# Mutations in a minibinder against an S4-like RNA binding protein

The target is an S4-like RNA binding protein from Mycoplasmatota, or possibly one domain of it. Its site consists of strands and adjoining loops, where exposed aromatic side chains are bordered by polar and charged ones.

Target sequence: MELPIKTESIKISQVLKMCNIVETGGQSKMFLENNVVTINGKRTISKSSKARPGDFIWINDKEVIEIVEVY

Starting minibinder, 85 residues: MKSREEIEKEVQKSFEELLEKIRNGEITEKDVEVLKEVKEMLEELSERPLTLKVAELRLVYRRIIEQIIKKNPDLAEPLEELLKQ

The binder initially lays helix 3 across target F56, W58 and V64, while helix 1 reaches target F56 and the loops around N40, R52 and D61. Each design is made from the best so far, the incumbent, and compared with it. All structures and binding changes are computed predictions rather than measurements.

## Design 1: Q12R

As a result of Q12R, predicted affinity toward the target is reduced. Binder Q12, in helix 1, hydrogen bonds to target D61. Arginine could in principle pair with that carboxylate, but the variant cannot be placed reliably, so contacts do not explain the loss. The starting binder remains the incumbent.

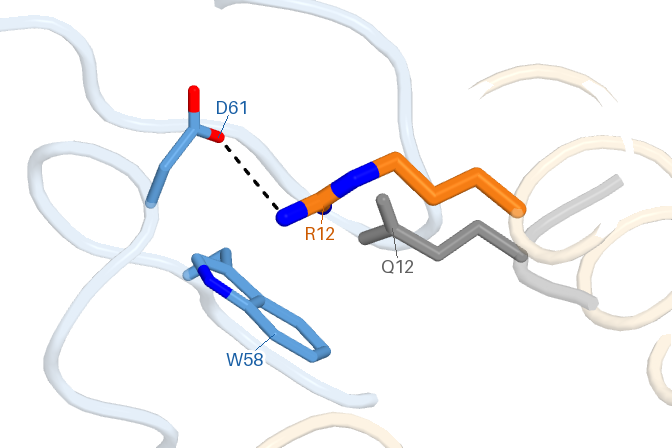
Q12R beside target W58 and D61, with the old side chain gray, the new one orange and target residues blue. In every panel, a dashed line is a polar contact in that particular model; the text follows the consensus of the predictions, so the two can differ.

## Design 2: E56N

Carrying E56N, the binder improves in predicted binding. This helix 3 position keeps its contacts with target W58 and V64 and adds a hydrogen bond to the backbone of target K62. The amide can donate such a bond, and removing a negative charge may also suit this acidic surface. Binder Q12 gains contact with target W58, while binder K53 loses both W58 and its hydrogen bond to the target D61 backbone. E56N is carried forward.

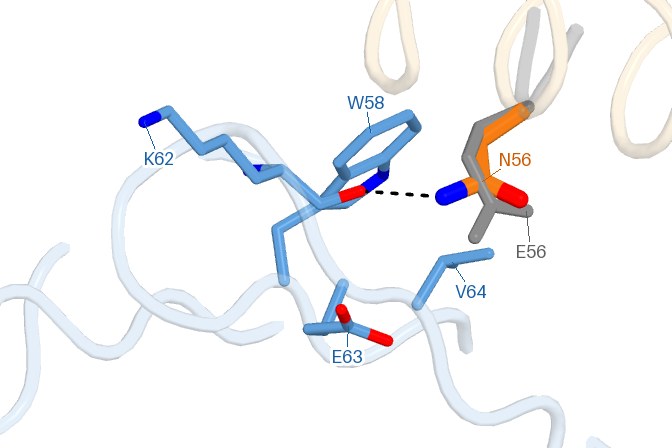
E56N with target W58, K62, E63 and V64.

## Design 3: L19A, R63Q and Q67R

Engineered into the incumbent, L19A, R63Q and Q67R greatly loosen modelled binding. Beforehand, binder L19 and R63 rest against target F56, R63 forms salt bridges with target E2 and E66, and Q67 hydrogen bonds to target E66 and the G54 backbone. The variant has no dependable pose and is dropped. Lost packing and charge pairing are plausible causes, but no single mutation can be blamed.

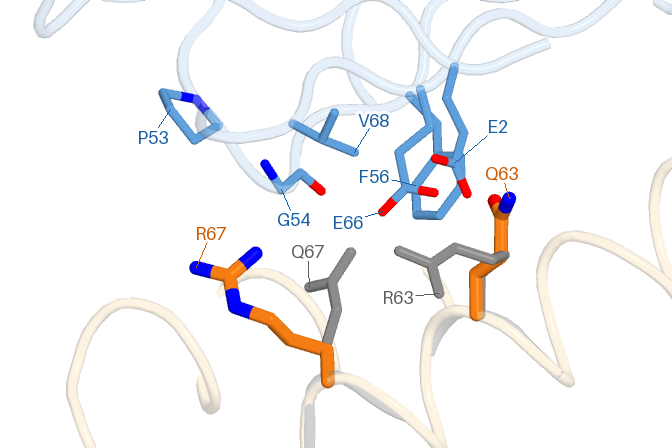
R63Q and Q67R laid onto the earlier pose, with target E2, P53, G54, F56, E66 and V68.

## Design 4: R23W, N56Y and Q67L

With R23W, N56Y and Q67L, predicted affinity falls sharply. Each replaces a polar link: the salt bridge from binder R23 to target D55, the hydrogen bond from binder N56 to target K62, and those from binder Q67 to target G54 and E66. More hydrophobic side chains probably cannot stand in, although their effects are not separable and the variant's placement is uncertain. The incumbent stays.

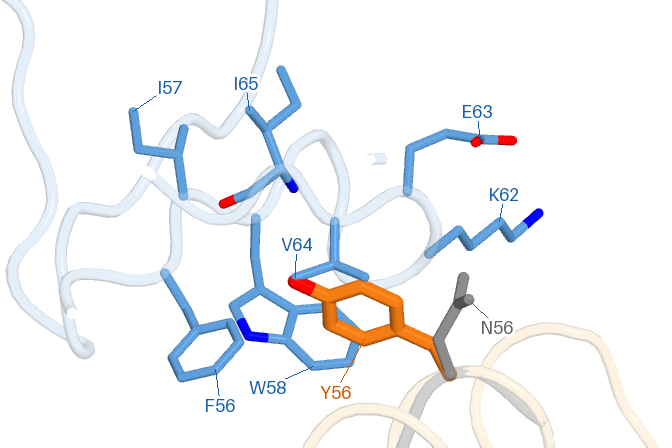
N56Y laid onto the earlier pose, with target F56, W58, K62 and V64 among its neighbors.

## Design 5: R63Y

Carrying R63Y alone, the binder is severely impaired in predicted binding. Binder R63, in helix 3, both lies against target F56 and pairs with target E2 and E66. Tyrosine offers a ring but no positive charge, and the model finds no convincing arrangement for the complex, suggesting that the salt bridges matter. The mutation is discarded.

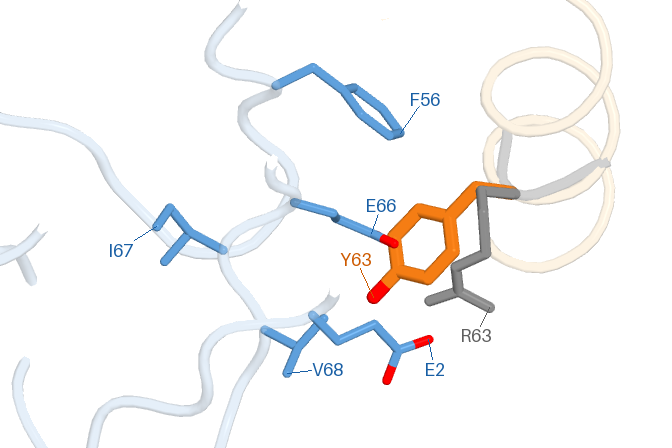
R63Y laid onto the earlier pose, with target E2, F56, E66, I67 and V68.

## Design 6: L57F

Introduced into the incumbent, L57F loosens modelled binding. Either side chain at this helix 3 position touches target W58, but in the variant binder Q12 loses target W58 and binder V60 loses target V64. The larger ring may disturb the surrounding fit. L57 is retained.

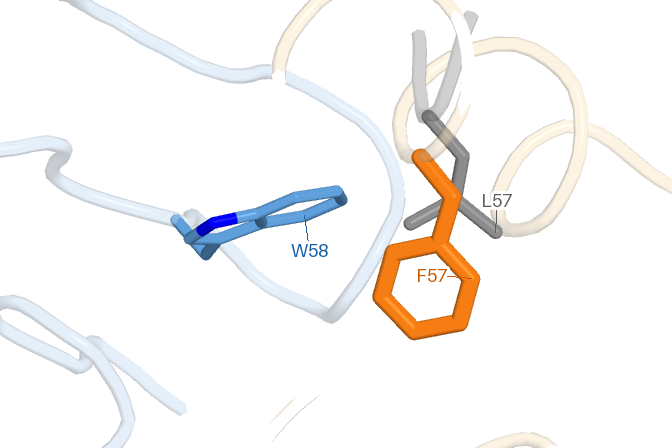
L57F beside target W58.

## Design 7: L59W

As a result of L59W, the binder gains predicted affinity. Binder L59, in helix 3, has no persistent target contact, whereas tryptophan reaches target M1, E2, F56, V64 and E66. Its broad indole ring probably covers strand surface that leucine cannot reach. This design becomes the incumbent.

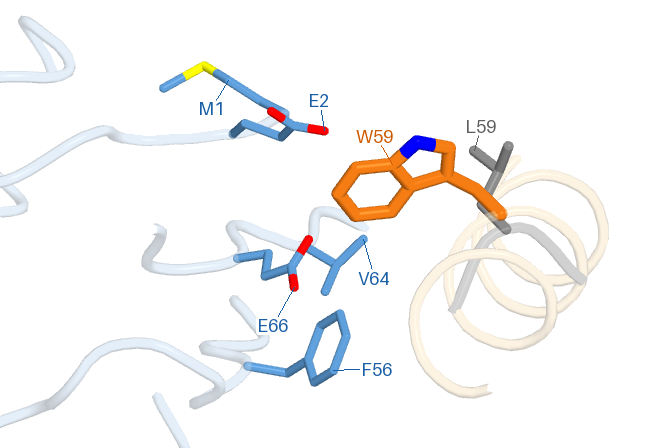
L59W with target M1, E2, F56, V64 and E66.

## Design 8: I64W

Carrying I64W, the binder is predicted to bind far more weakly. Tryptophan, like isoleucine, meets target F56 from helix 3. However, binder L19 shifts from target F56 to N40, and binder K70 loses its salt bridge to target E69. Extra bulk in an occupied space may crowd helix 1 away from F56. I64 is kept.

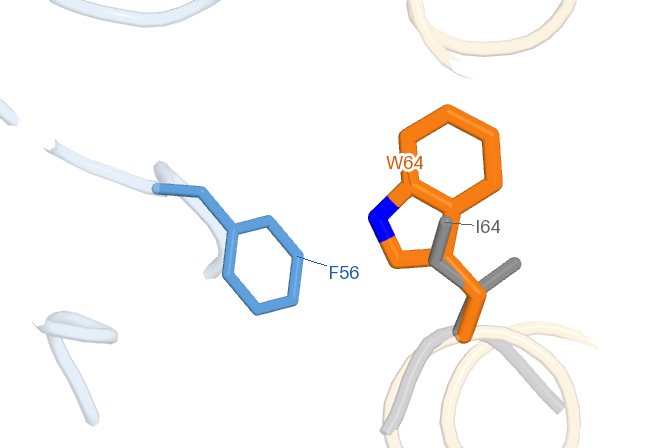
I64W beside target F56.

## Design 9: Q12K, K13E and L19V

Engineered together into helix 1, Q12K, K13E and L19V tighten modelled binding. Binder K12 keeps the contact with target W58 and forms a salt bridge with target D61. V19 touches target N40 as well as F56, while position 13 still has no steady contact. Binder E16 and E20 gain contacts with target N40, and R23 with target R52, although the bridge from binder K70 to target E69 is lost.

Helix 1 appears to sit better, but no mutation can be credited alone. Given the Q12R result, positive charge at position 12 is not sufficient by itself. All three mutations are carried forward.

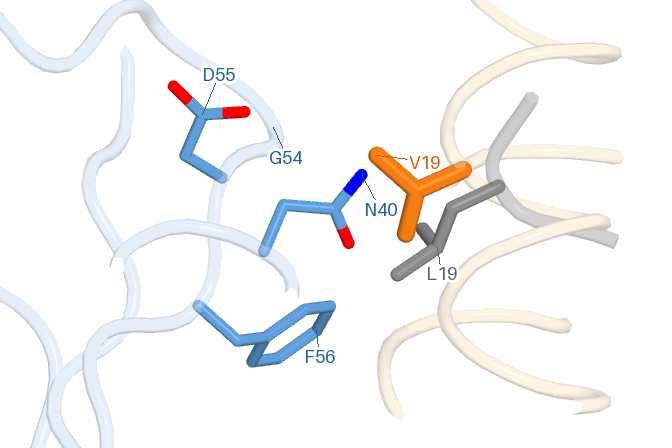
L19V with target N40, G54, D55 and F56.

## Design 10: K70H

As a result of K70H, predicted affinity is essentially neither gained nor lost. Binder K70, in helix 3, now only grazes target E69 and Y71, so there is probably little to lose when histidine makes no lasting contact. The incumbent is unchanged.

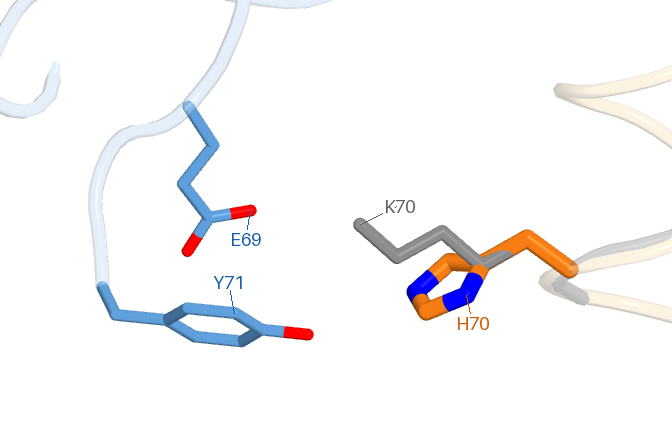
K70H with target E69 and Y71.

## Design 11: V60I

Carrying V60I, the binder is about unchanged in predicted binding. Isoleucine keeps this helix 3 position against target F56 and V64 and adds target W58, which binder K53 also regains. The extra carbon seems to fit but brings no clear benefit, and V60 stays.

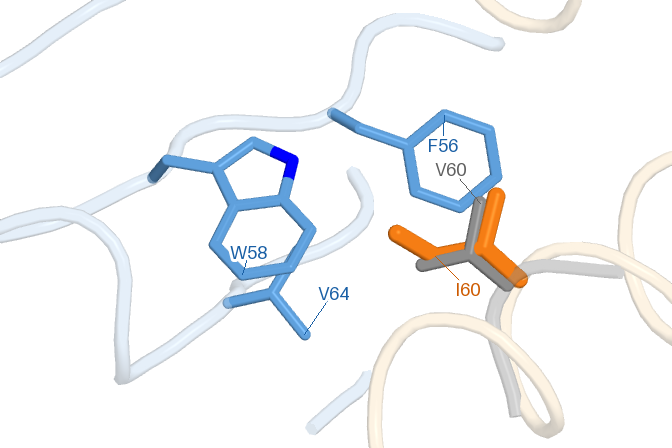
V60I with target F56, W58 and V64.

## Design 12: K70T

Placed in the incumbent, K70T roughly preserves modelled binding. Threonine gives up lysine's marginal contact with target E69 and Y71, again suggesting that this position contributes little. It is not adopted.

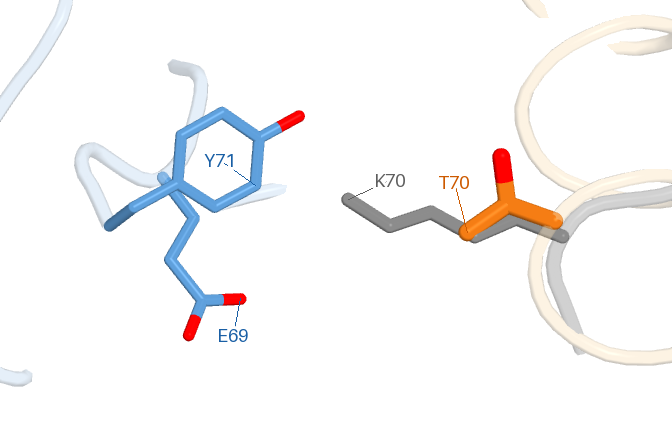
K70T with target E69 and Y71.

## Design 13: E16R, V19I and L52G

With E16R, V19I and L52G, much predicted affinity is lost. Binder R16 still touches target N40 but lacks E16's backbone hydrogen bond to it and its contact with target G41. Binder I19 keeps valine's partners, while glycine at 52 removes a helix 3 contact with target K62. Binder E20 also loses its hydrogen bond to target N40, although V60 gains target W58. A poorer loop fit and glycine's tendency to destabilize helices could both contribute. None is kept.

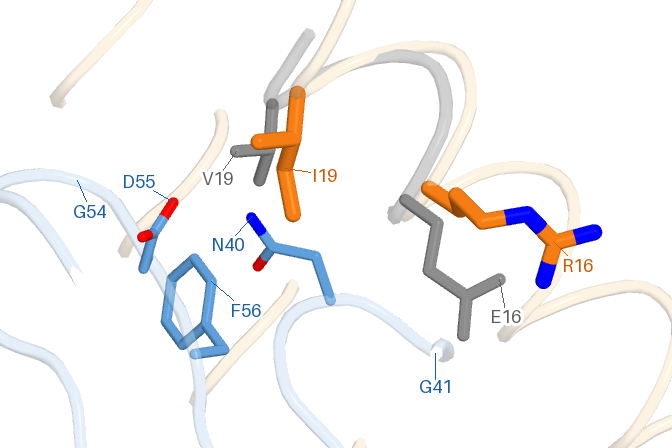
V19I and E16R with target N40, G41, G54, D55 and F56.

## Design 14: E20K

Carrying E20K, the binder roughly matches the incumbent in predicted binding. Binder E20, in helix 1, hydrogen bonds to target N40, which lysine only brushes. That bond therefore appears dispensable. The incumbent stands.

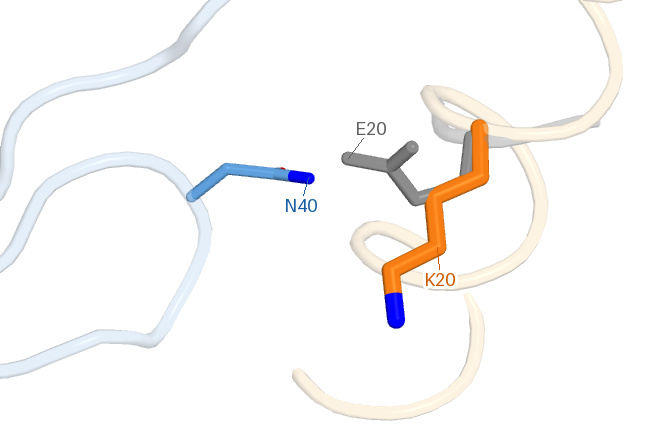
E20K beside target N40.

## Design 15: Q67M

Engineered into the incumbent, Q67M loosens modelled binding. Binder Q67, in helix 3, lies against target G54 and hydrogen bonds to its backbone and to target E66. Methionine instead touches target F56, a nonpolar contact that apparently does not repay the lost bonds. Q67 is retained.

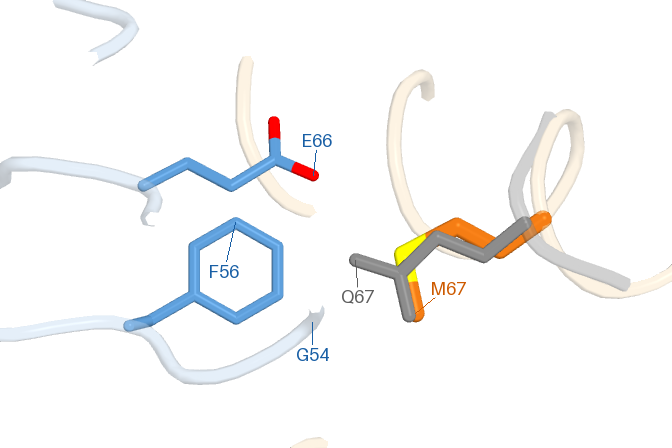
Q67M with target G54, F56 and E66.

## Design 16: R63Y

As a result of R63Y, now made in the current incumbent, predicted affinity again drops steeply. Tyrosine cannot form arginine's salt bridges with target E2 and E66, and no reliable pose emerges. Even binder W59, which contacts the same glutamates, does not compensate. R63 stays.

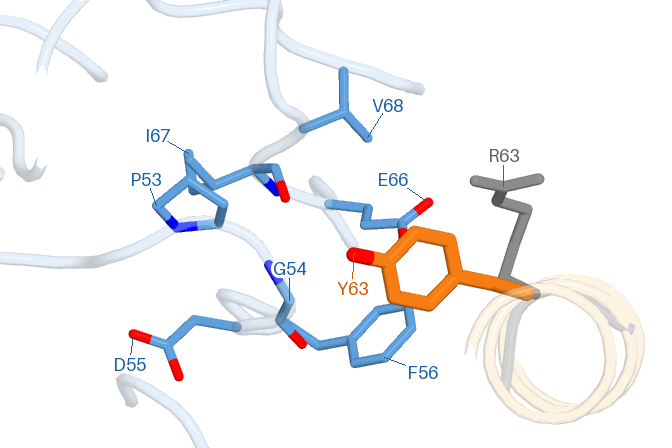
R63Y laid onto the earlier pose, with target G54, F56, E66 and V68 among its neighbors.

## Design 17: E16Y, L52D and K70Y

Carrying E16Y, L52D and K70Y, the binder is impaired in predicted binding. Binder Y16 keeps target N40 and G41 and adds W58, but loses the backbone hydrogen bond to N40. Binder D52 gives up target K62, Y70 has no stable partner, and Q67 no longer lies against target G54. Since position 70 tolerates other substitutions, 16 and 52 are the likelier causes, though neither is isolated. The design is set aside.

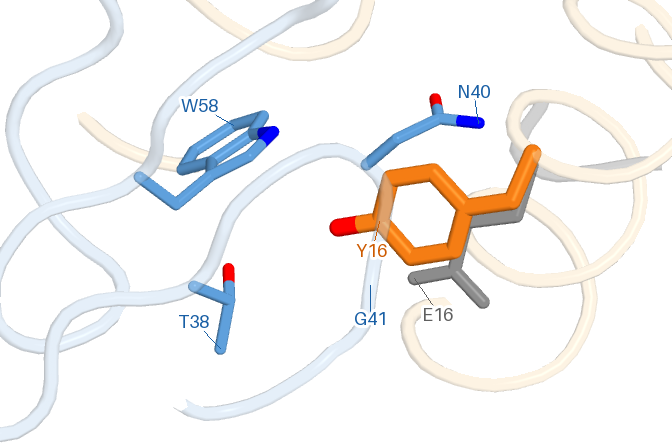
E16Y with target T38, N40, G41 and W58.

## The final binder and what the target favors

The best overall is design 9, which carries Q12K, K13E, L19V, E56N and L59W. It is predicted to bind far better than the starting binder, with a confidently modelled interface.

Final sequence: MKSREEIEKEVKESFEELVEKIRNGEITEKDVEVLKEVKEMLEELSERPLTLKVANLRWVYRRIIEQIIKKNPDLAEPLEELLKQ

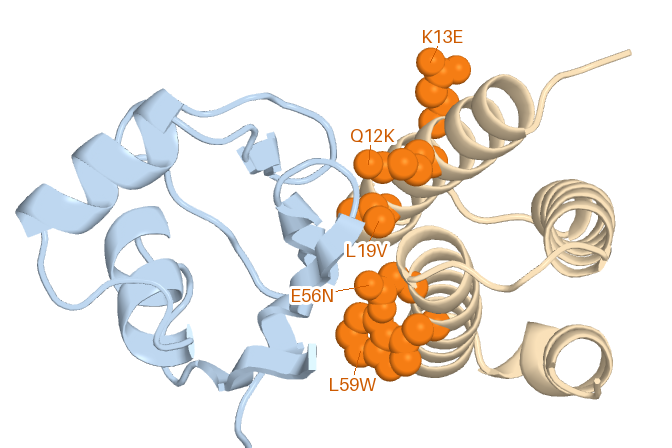
The final complex, with the target pale blue, the binder pale orange and side chains that differ from the start as orange spheres.

The predictions favor a hydrophobic center over target F56, W58 and V64, supplied by binder V19, L57, W59, V60 and I64. A large aromatic helps at 59, where it reaches new surface, but is disfavored at 57 and 64, where aliphatic side chains already make contact. Position 60 accepts valine or isoleucine.

Around that center, they favor specific polar partners: arginine at 63 for target E2 and E66, glutamine at 67 for target G54 and E66, and asparagine at 56 for the target K62 backbone. Binder K12 and K53 pair with target D61, R23 with target D55, E16 meets target N40 and L52 meets target K62, although their individual contributions are not established. Binder positions 20 and 70 tolerate the single substitutions tried. The changes to avoid, by these predictions, are aromatic bulk at 57 or 64 and trading the salt bridges or hydrogen bonds of 63 and 67 for more hydrophobic side chains.